The target is a TetR/AcrR family transcriptional regulator from Thermomonosporaceae.

Target sequence: MDGLLPGQRCARKESPSMHSVPRITGSLDQHRAAMRERILVAVREIMTADGVDKLSMAEVAGRSGVNRSVVYNYFADVRALLIAHAEHETARFTEELHRALENATAPTERITVYVRRQLADFAAHPQPAGPELATLLGPDGYKEMHAHVGPLGRLLTEIIQEGVDAGEFAPCDPAGTAHLVHACLGAERYPLGQGTRDLDETIDRVTTFVLRSLGAT

Starting binder: ELTPEQLARRARASGGDGFREQLRATKRFLRTYGDPDAYFDDEEARRSSRRFVAWLDRLERLL

Predicted structure:
Amino acid sequence: MDGLLPGQRCARKESPSMHSVPRITGSLDQHRAAMRERILVAVREIMTADGVDKLSMAEVAGRSGVNRSVVYNYFADVRALLIAHAEHETARFTEELHRALENATAPTERITVYVRRQLADFAAHPQPAGPELATLLGPDGYKEMHAHVGPLGRLLTEIIQEGVDAGEFAPCDPAGTAHLVHACLGAERYPLGQGTRDLDETIDRVTTFVLRSLGAT
Amino acid sequence: ELTPEQLARRARASGGDGFREQLRATKRFLRTYGDPDAYFDDEEARRSSRRFVAWLDRLERLL
Repeated sequence: MDGLLPGQRCARKESPSMHSVPRITGSLDQHRAAMRERILVAVREIMTADGVDKLSMAEVAGRSGVNRSVVYNYFADVRALLIAHAEHETARFTEELHRALENATAPTERITVYVRRQLADFAAHPQPAGPELATLLGPDGYKEMHAHVGPLGRLLTEIIQEGVDAGEFAPCDPAGTAHLVHACLGAERYPLGQGTRDLDETIDRVTTFVLRSLGAT
Repeated sequence: ELTPEQLARRARASGGDGFREQLRATKRFLRTYGDPDAYFDDEEARRSSRRFVAWLDRLERLL
């Protein structure tokens, strides 16, 4: 899905803190985390190259270089793979976005970076259309997939609030406006992922629309 | 506070070549994928989505 999709709202499941844990326990946790990562990288490759129709436990096992029983030790079925994939991709994008924002200080600049990076990510990481995803996961799985996008929504809301406070954006409801911005971005996800829209033109058009909608000076 | 009237004026003054295109794409997306029963579990999110589509409809009529 779109402006509200997992690429924007995924938080990771709990992970143990490793900062002061004995090395032996950390070594086992590191091995399990590495295997989980290897499997999820294979999922990303399948989703990007072949699409969700080609995603199966067998295909993931083959692509990751492990037998099927190993994949089942980490993921019960394709539904679990999809949910974990969404969380993994959201975490990756969130980290990349925060890094990109370290070099942008003005709220207008931060919005521009946000839009550019999100659209580039959509182009590079195709996902199924929302109705297809909802069918594959059912209502509960779809909710679970979206439950972890909160940090991105909060980040965008904070940037908009900063711009309002600084006088760079017109007074607005920051959370509602962030929702609109994510809807604008969502409208581009599928066409960009399918290669039917030019990325640079889309970045220019969406950025202009968003900044004008915010009343940016 | 930002109104459709203000934004339409800004779009016309600047020669916003792609502004109308983006507006239509966003409305189409919200109508197709923003269906509260399909994508939003929160009643407030559904109301917000409907308000934003209406806001966008008003903006489009002014362009």

Every structure and binding outcome we discuss comes from computation, and none has been measured.

## Mutant 1: Leu23→Arg

We begin in the binder's second helix with Leu23→Arg, which is predicted to impair binding. The leucine only grazes the target's Phe209, and with arginine the binder cannot be placed reliably. A charge may be unwelcome beside that nonpolar ring, but we have no new contacts to check the idea against. We keep the starting design.

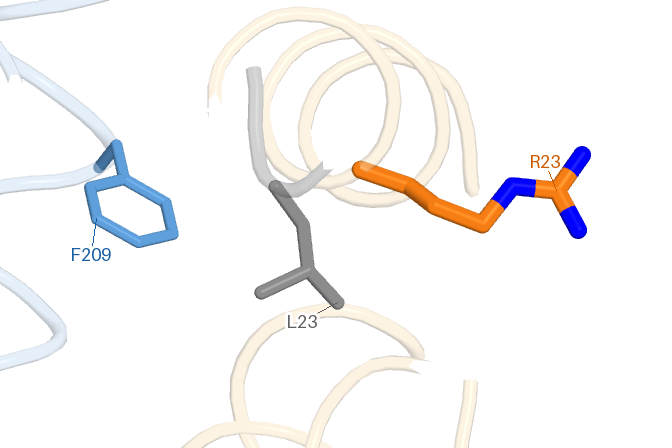
Leu23→Arg overlaid on the earlier pose near target Phe209, with the old side chain in gray, the new one in orange and the target in blue. Here and below, any dashes link polar atoms that lie close in one sampled model; the text counts only contacts that most of the models share.

## Mutant 2: Ser49→His

In the fourth helix, Ser49→His leaves predicted affinity about where it was. The serine just reaches the target's His179, and the histidine finds no lasting partner. The larger side chain seems to add nothing, so we stay with serine.

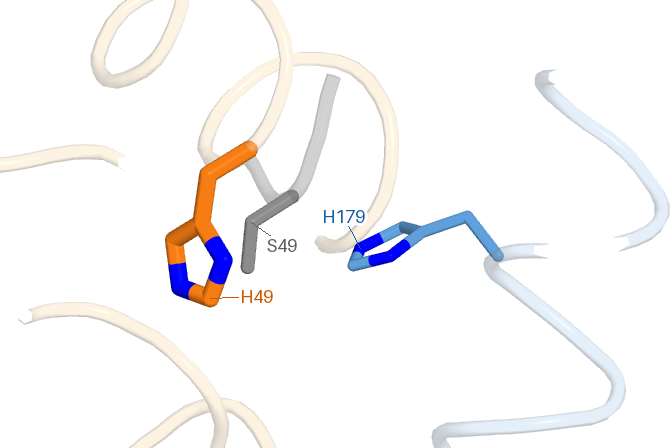
Ser49→His beside target His179.

## Mutant 3: Gln22→Phe

Back in the second helix, the Gln22→Phe mutant is expected to be a weaker binder than the starting design. Glutamine hydrogen-bonds to the target's Arg205 and rests against its Phe209, whereas phenylalanine yields no dependable model of the complex. The cause could be the missing polar group or the bulk of the ring, and this mutant cannot separate them. Glutamine stays.

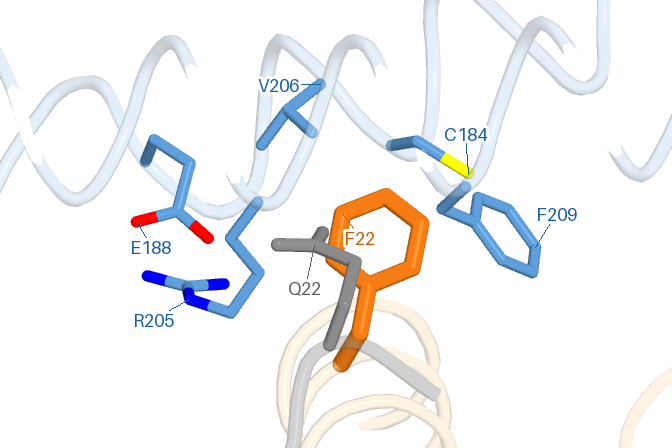
Gln22→Phe with target Arg205, Val206 and Phe209.

## Mutant 4: Phe19→Ile

One turn earlier in that helix, Phe19→Ile underperforms in silico. The phenylalanine lies against the target's Phe209 and Arg212; with isoleucine, the binder's position becomes uncertain. Both side chains are hydrophobic, so shape probably matters: a flat ring can cover an aromatic neighbor and an arginine in a way that a short, branched chain cannot. We retain the ring.

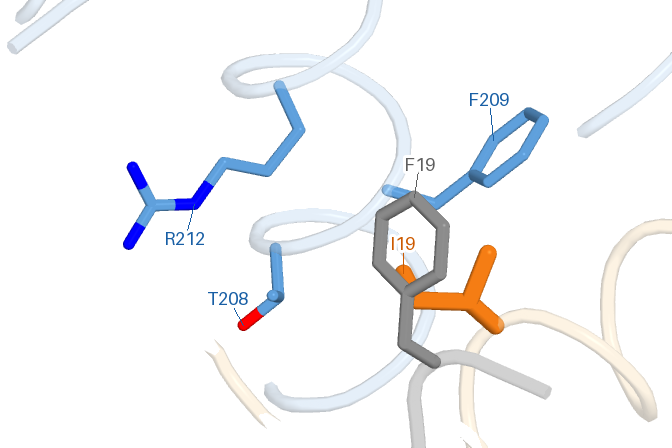
Phe19→Ile near target Thr208, Phe209 and Arg212.

## Mutant 5: Leu2→Tyr

Now take the binder's N-terminal loop, where Leu2→Tyr makes little difference to predicted binding. Leucine touches the target's Ser213. Tyrosine keeps that contact, reaches target Ala170 and Cys172, and hydrogen-bonds to the backbone of Arg212. Notice that the added contacts bring no clear benefit, for reasons they do not reveal. The substitution is set aside.

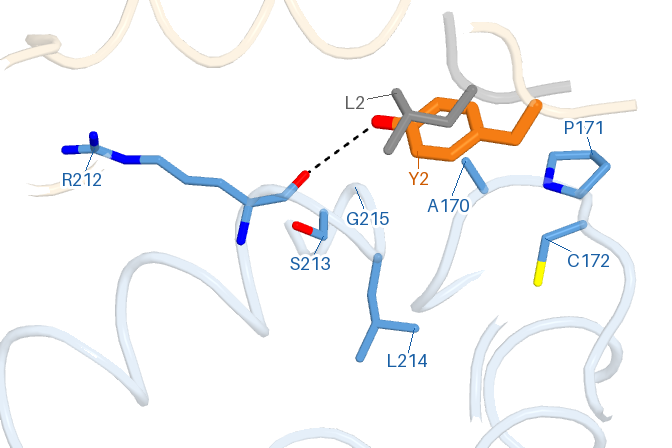
Leu2→Tyr among target Ala170, Cys172, Arg212 and Ser213.

## Mutant 6: Tyr33→Thr

Tyr33→Thr, at the far end of the second helix, performs about as well as the starting design in silico. Tyrosine sits against the target's Gly130 and Pro131, while threonine merely brushes its Tyr142. Since giving up that packing has so little effect, it is probably peripheral. We continue with the starting design.

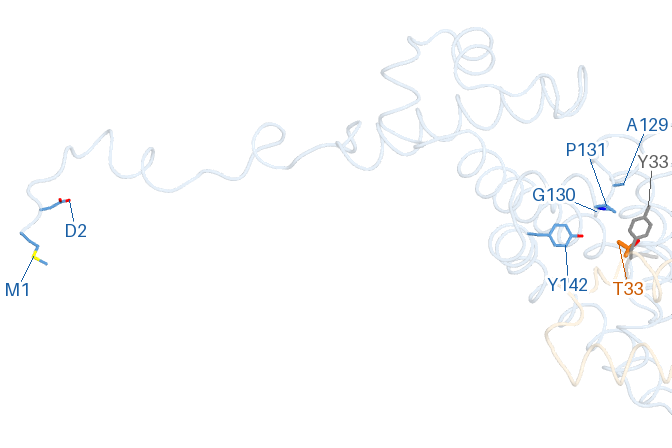
Tyr33→Thr with target Gly130, Pro131 and Tyr142.

## Mutant 7: Gln22→Gly

With Gln22→Gly, predicted affinity is lower. Glycine has no side chain to take over glutamine's contacts with target Arg205 and Phe209, and no trustworthy bound arrangement emerges. Glycine also tends to loosen helices, so lost packing and a less stable second helix are both plausible causes. Again we keep glutamine.

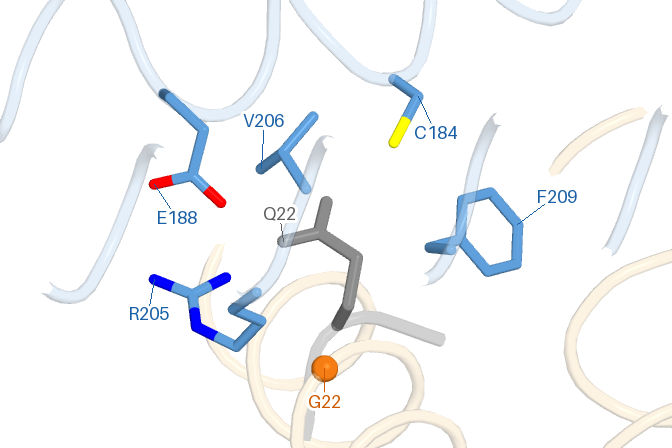
Gln22→Gly facing target Arg205, Val206 and Phe209.

## Mutant 8: Glu1→Met

At the binder's very first residue, Glu1→Met brings a large predicted gain. Glutamate simply leans on the target's Pro171. Methionine makes a backbone-to-backbone hydrogen bond with that proline and settles against target Thr177, Leu180 and Ser213. Next door, binder Leu2 gains a backbone hydrogen bond to Ser213 and a contact with target Gly215, and binder Gln22 now reaches target Val206.

A flexible, nonpolar side chain probably suits the surface around Leu180 better than a carboxylate does, and may hold the loop where its backbone can pair with the target. This mutant becomes the best design so far.

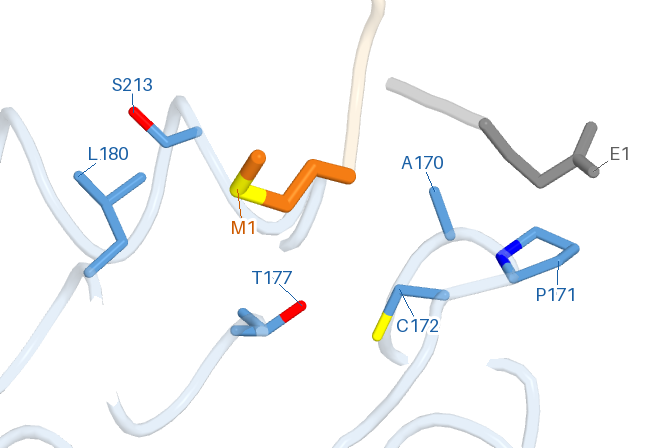
Glu1→Met, with the old binder overlaid on the new pose, near target Pro171, Thr177, Leu180 and Ser213.

## Mutant 9: Phe40→Leu

Adding Phe40→Leu, in the third helix, is predicted to improve binding further. Phenylalanine contacts the target's Tyr142, and leucine contacts both Tyr142 and His146. The smaller aliphatic side chain may fit more comfortably against those rings. We carry Glu1→Met/Phe40→Leu forward.

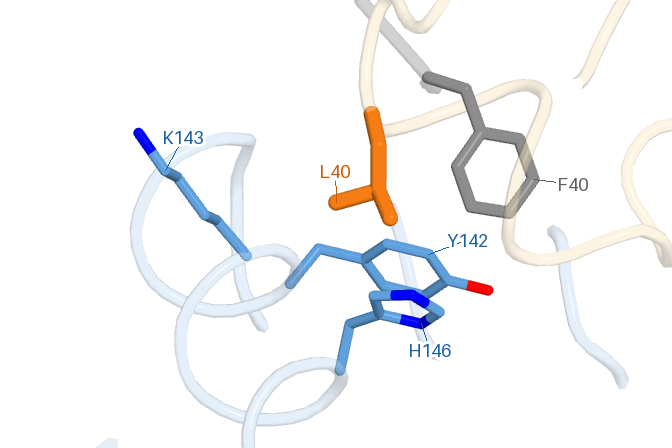
Phe40→Leu beside target Tyr142, Lys143 and His146.

## Mutant 10: Gln22→Trp

The Gln22→Trp mutant is expected to be a much weaker binder than the best design so far. Here glutamine hydrogen-bonds to target Arg205 and nestles among Arg205, Val206 and Phe209. Tryptophan leaves the complex without a reliable geometry. Together with the phenylalanine result, this suggests that the site has too little room for an aromatic ring, and we drop the substitution.

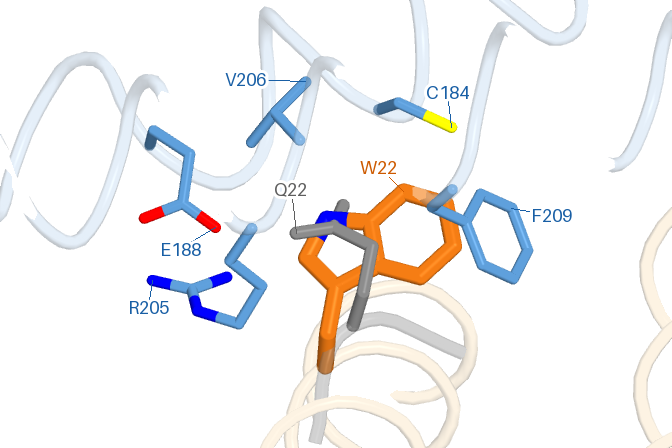
Gln22→Trp overlaid on the earlier pose, with target Arg205, Val206 and Phe209.

## Mutant 11: Thr26→Tyr

Thr26→Tyr, in the middle of the second helix, produces a large predicted loss. Threonine fits against the target's Ala183 and Cys184, whereas tyrosine meets its Cys184, Ala187 and Phe209. Meanwhile, binder Phe19 loses target Arg212, and binder Glu21 loses target Arg205. Glu21 also moves clear of the like-charged target Glu201, but any relief is evidently too small. The bulky ring probably levers the helix out of its close fit. Threonine stays.

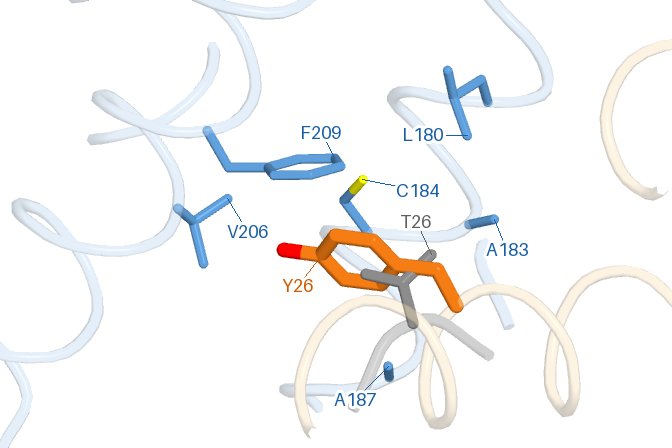
Thr26→Tyr among target Ala183, Cys184, Ala187 and Phe209.

## Mutant 12: Phe52→Leu

In the fourth helix, Phe52→Leu outperforms the best design so far in silico. Phenylalanine lies on the target's Gly176 and Leu180; leucine lies on its His179 and Leu180, and binder Trp55 now reaches Leu180 too. Elsewhere, binder Ser14 loses a hydrogen bond to target Arg212, and binder Leu40 parts from target Tyr142.

The smaller residue may let this helix seat well enough to outweigh those losses. Our best design so far is now Glu1→Met/Phe40→Leu/Phe52→Leu.

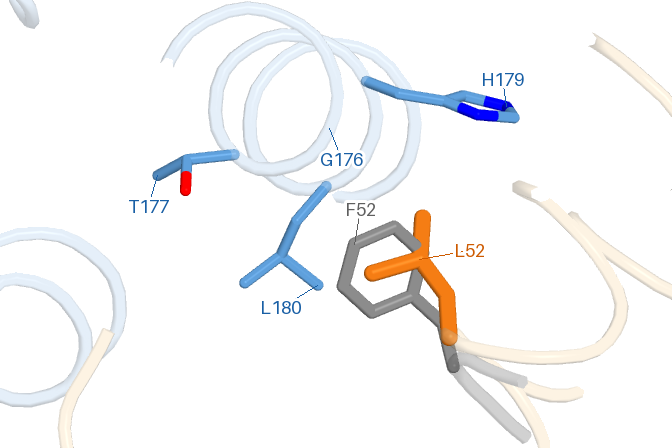
Phe52→Leu with target Gly176, His179 and Leu180.

## Mutant 13: Asp35→Tyr

Predicted affinity hardly moves with Asp35→Tyr, in the loop after the second helix. Aspartate has no persistent contact, and tyrosine only skims the target's His179. Nearby, binder Phe29 and Tyr33 pick up target Tyr142, and Tyr33 trades its packing against target Pro131 for a hydrogen bond to the Gly130 backbone. This looks like a reshuffling with no net benefit, and we keep aspartate.

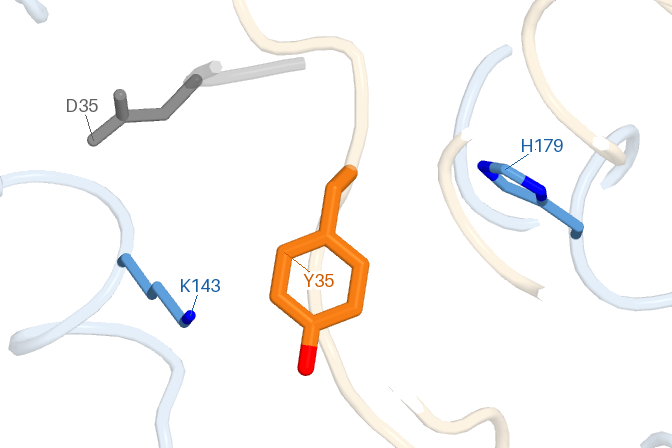
Asp35→Tyr, with the old binder overlaid on the new pose, and target Lys143 and His179.

## Mutant 14: Phe29→Ser

Phe29→Ser, in the second helix, is predicted to impair binding severely. The ring covers the target's Ala183, Gly186 and Ala187. Serine still touches Ala187 and even hydrogen-bonds to the backbone of Ala183, but the Gly186 contact goes, and binder Leu23 loses target Phe209. Those small target residues probably form a shallow surface that suits a broad, nonpolar ring, and a hydrogen bond seems a poor exchange. Phenylalanine remains.

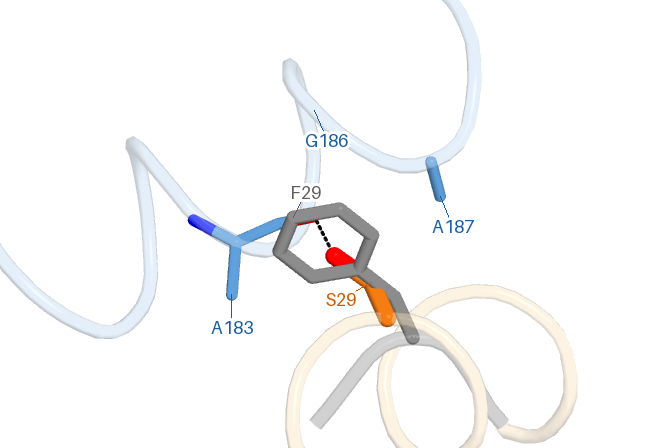
Phe29→Ser over target Ala183, Gly186 and Ala187.

## Mutant 15: Gln22→Ile

Gln22→Ile is expected to bind about as well as the best design so far. Isoleucine still presses against target Arg205 and Phe209, without glutamine's hydrogen bond or its contact with Val206. Binder Trp55 and Leu56 gain contacts with target Phe209 and Leu180, respectively, while binder Met1 loses target Thr177 and binder Glu21 loses Arg205.

Recall that glycine, phenylalanine and tryptophan all give predicted losses here, although in earlier designs. A medium size therefore seems to matter more than the hydrogen bond. With no advantage to isoleucine, we keep glutamine.

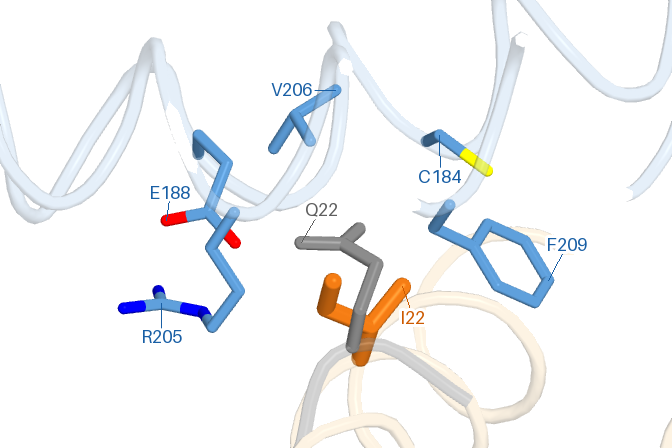
Gln22→Ile beside target Arg205, Val206 and Phe209.

## Mutant 16: Leu30→Lys

Leu30→Lys, also in the second helix, is roughly neutral in silico. Leucine touches the target's His179 and Ala183; lysine keeps Ala183 and hydrogen-bonds to His179. Hydrogen bonds also appear from binder Asp37 to His179, and from the backbones of binder Met1 and Gly34 to target Thr177 and Tyr142, respectively. Lysine's hydrocarbon stem may stand in for leucine, while the new polar contacts may only repay the cost of displacing water. We leave leucine in place.

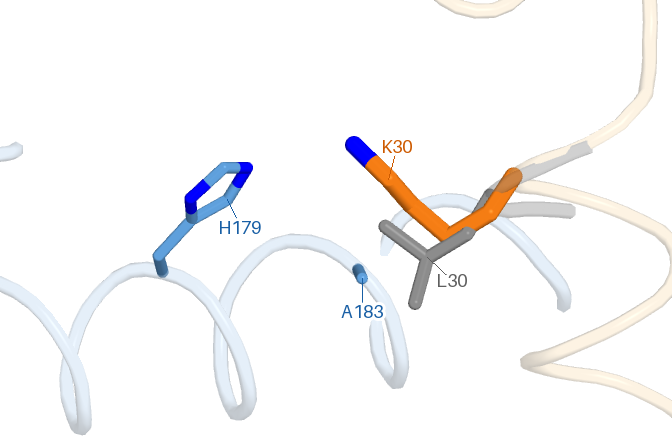
Leu30→Lys with target His179 and Ala183.

## What the predictions favor

The best design overall is Glu1→Met/Phe40→Leu/Phe52→Leu. Its predicted affinity is far higher than that of the starting binder, and its interface is modelled with confidence.

Final binder: MLTPEQLARRARASGGDGFREQLRATKRFLRTYGDPDAYLDDEEARRSSRRLVAWLDRLERLL

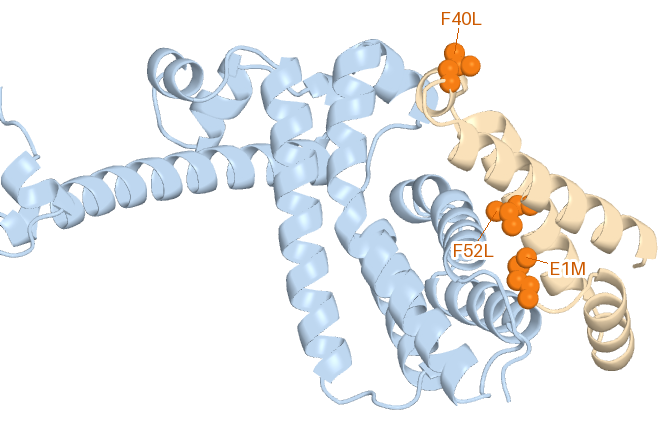
The whole final complex, with the target in pale blue, the binder in pale orange and the side chains from Glu1→Met/Phe40→Leu/Phe52→Leu as orange spheres.

So what does this target want? At the binder's N-terminus, the predictions favor nonpolar methionine over glutamate, tucked against target Thr177 and Leu180, with the loop backbone bonded to target Pro171 and Ser213. At binder positions 40 and 52 they prefer leucine to phenylalanine, with Leu52 resting on target His179 and Leu180.

The binder's second helix appears to carry the core of the interface. There the predictions favor aromatic rings at position 19, against target Phe209 and Arg212, and at position 29, over target Ala183, Gly186 and Ala187. Between them they favor a medium-sized glutamine or isoleucine at 22, a nonpolar leucine at 23 and a compact threonine at 26.

They argue against removing either ring, putting an aromatic residue at 22 or 26, and introducing glycine at 22 or arginine at 23. The substitutions tried at binder positions 2, 30, 33, 35 and 49 change little, even when they add hydrogen bonds. Against this target, predicted binding seems to depend most on side chains whose size and shape match the surface beneath them.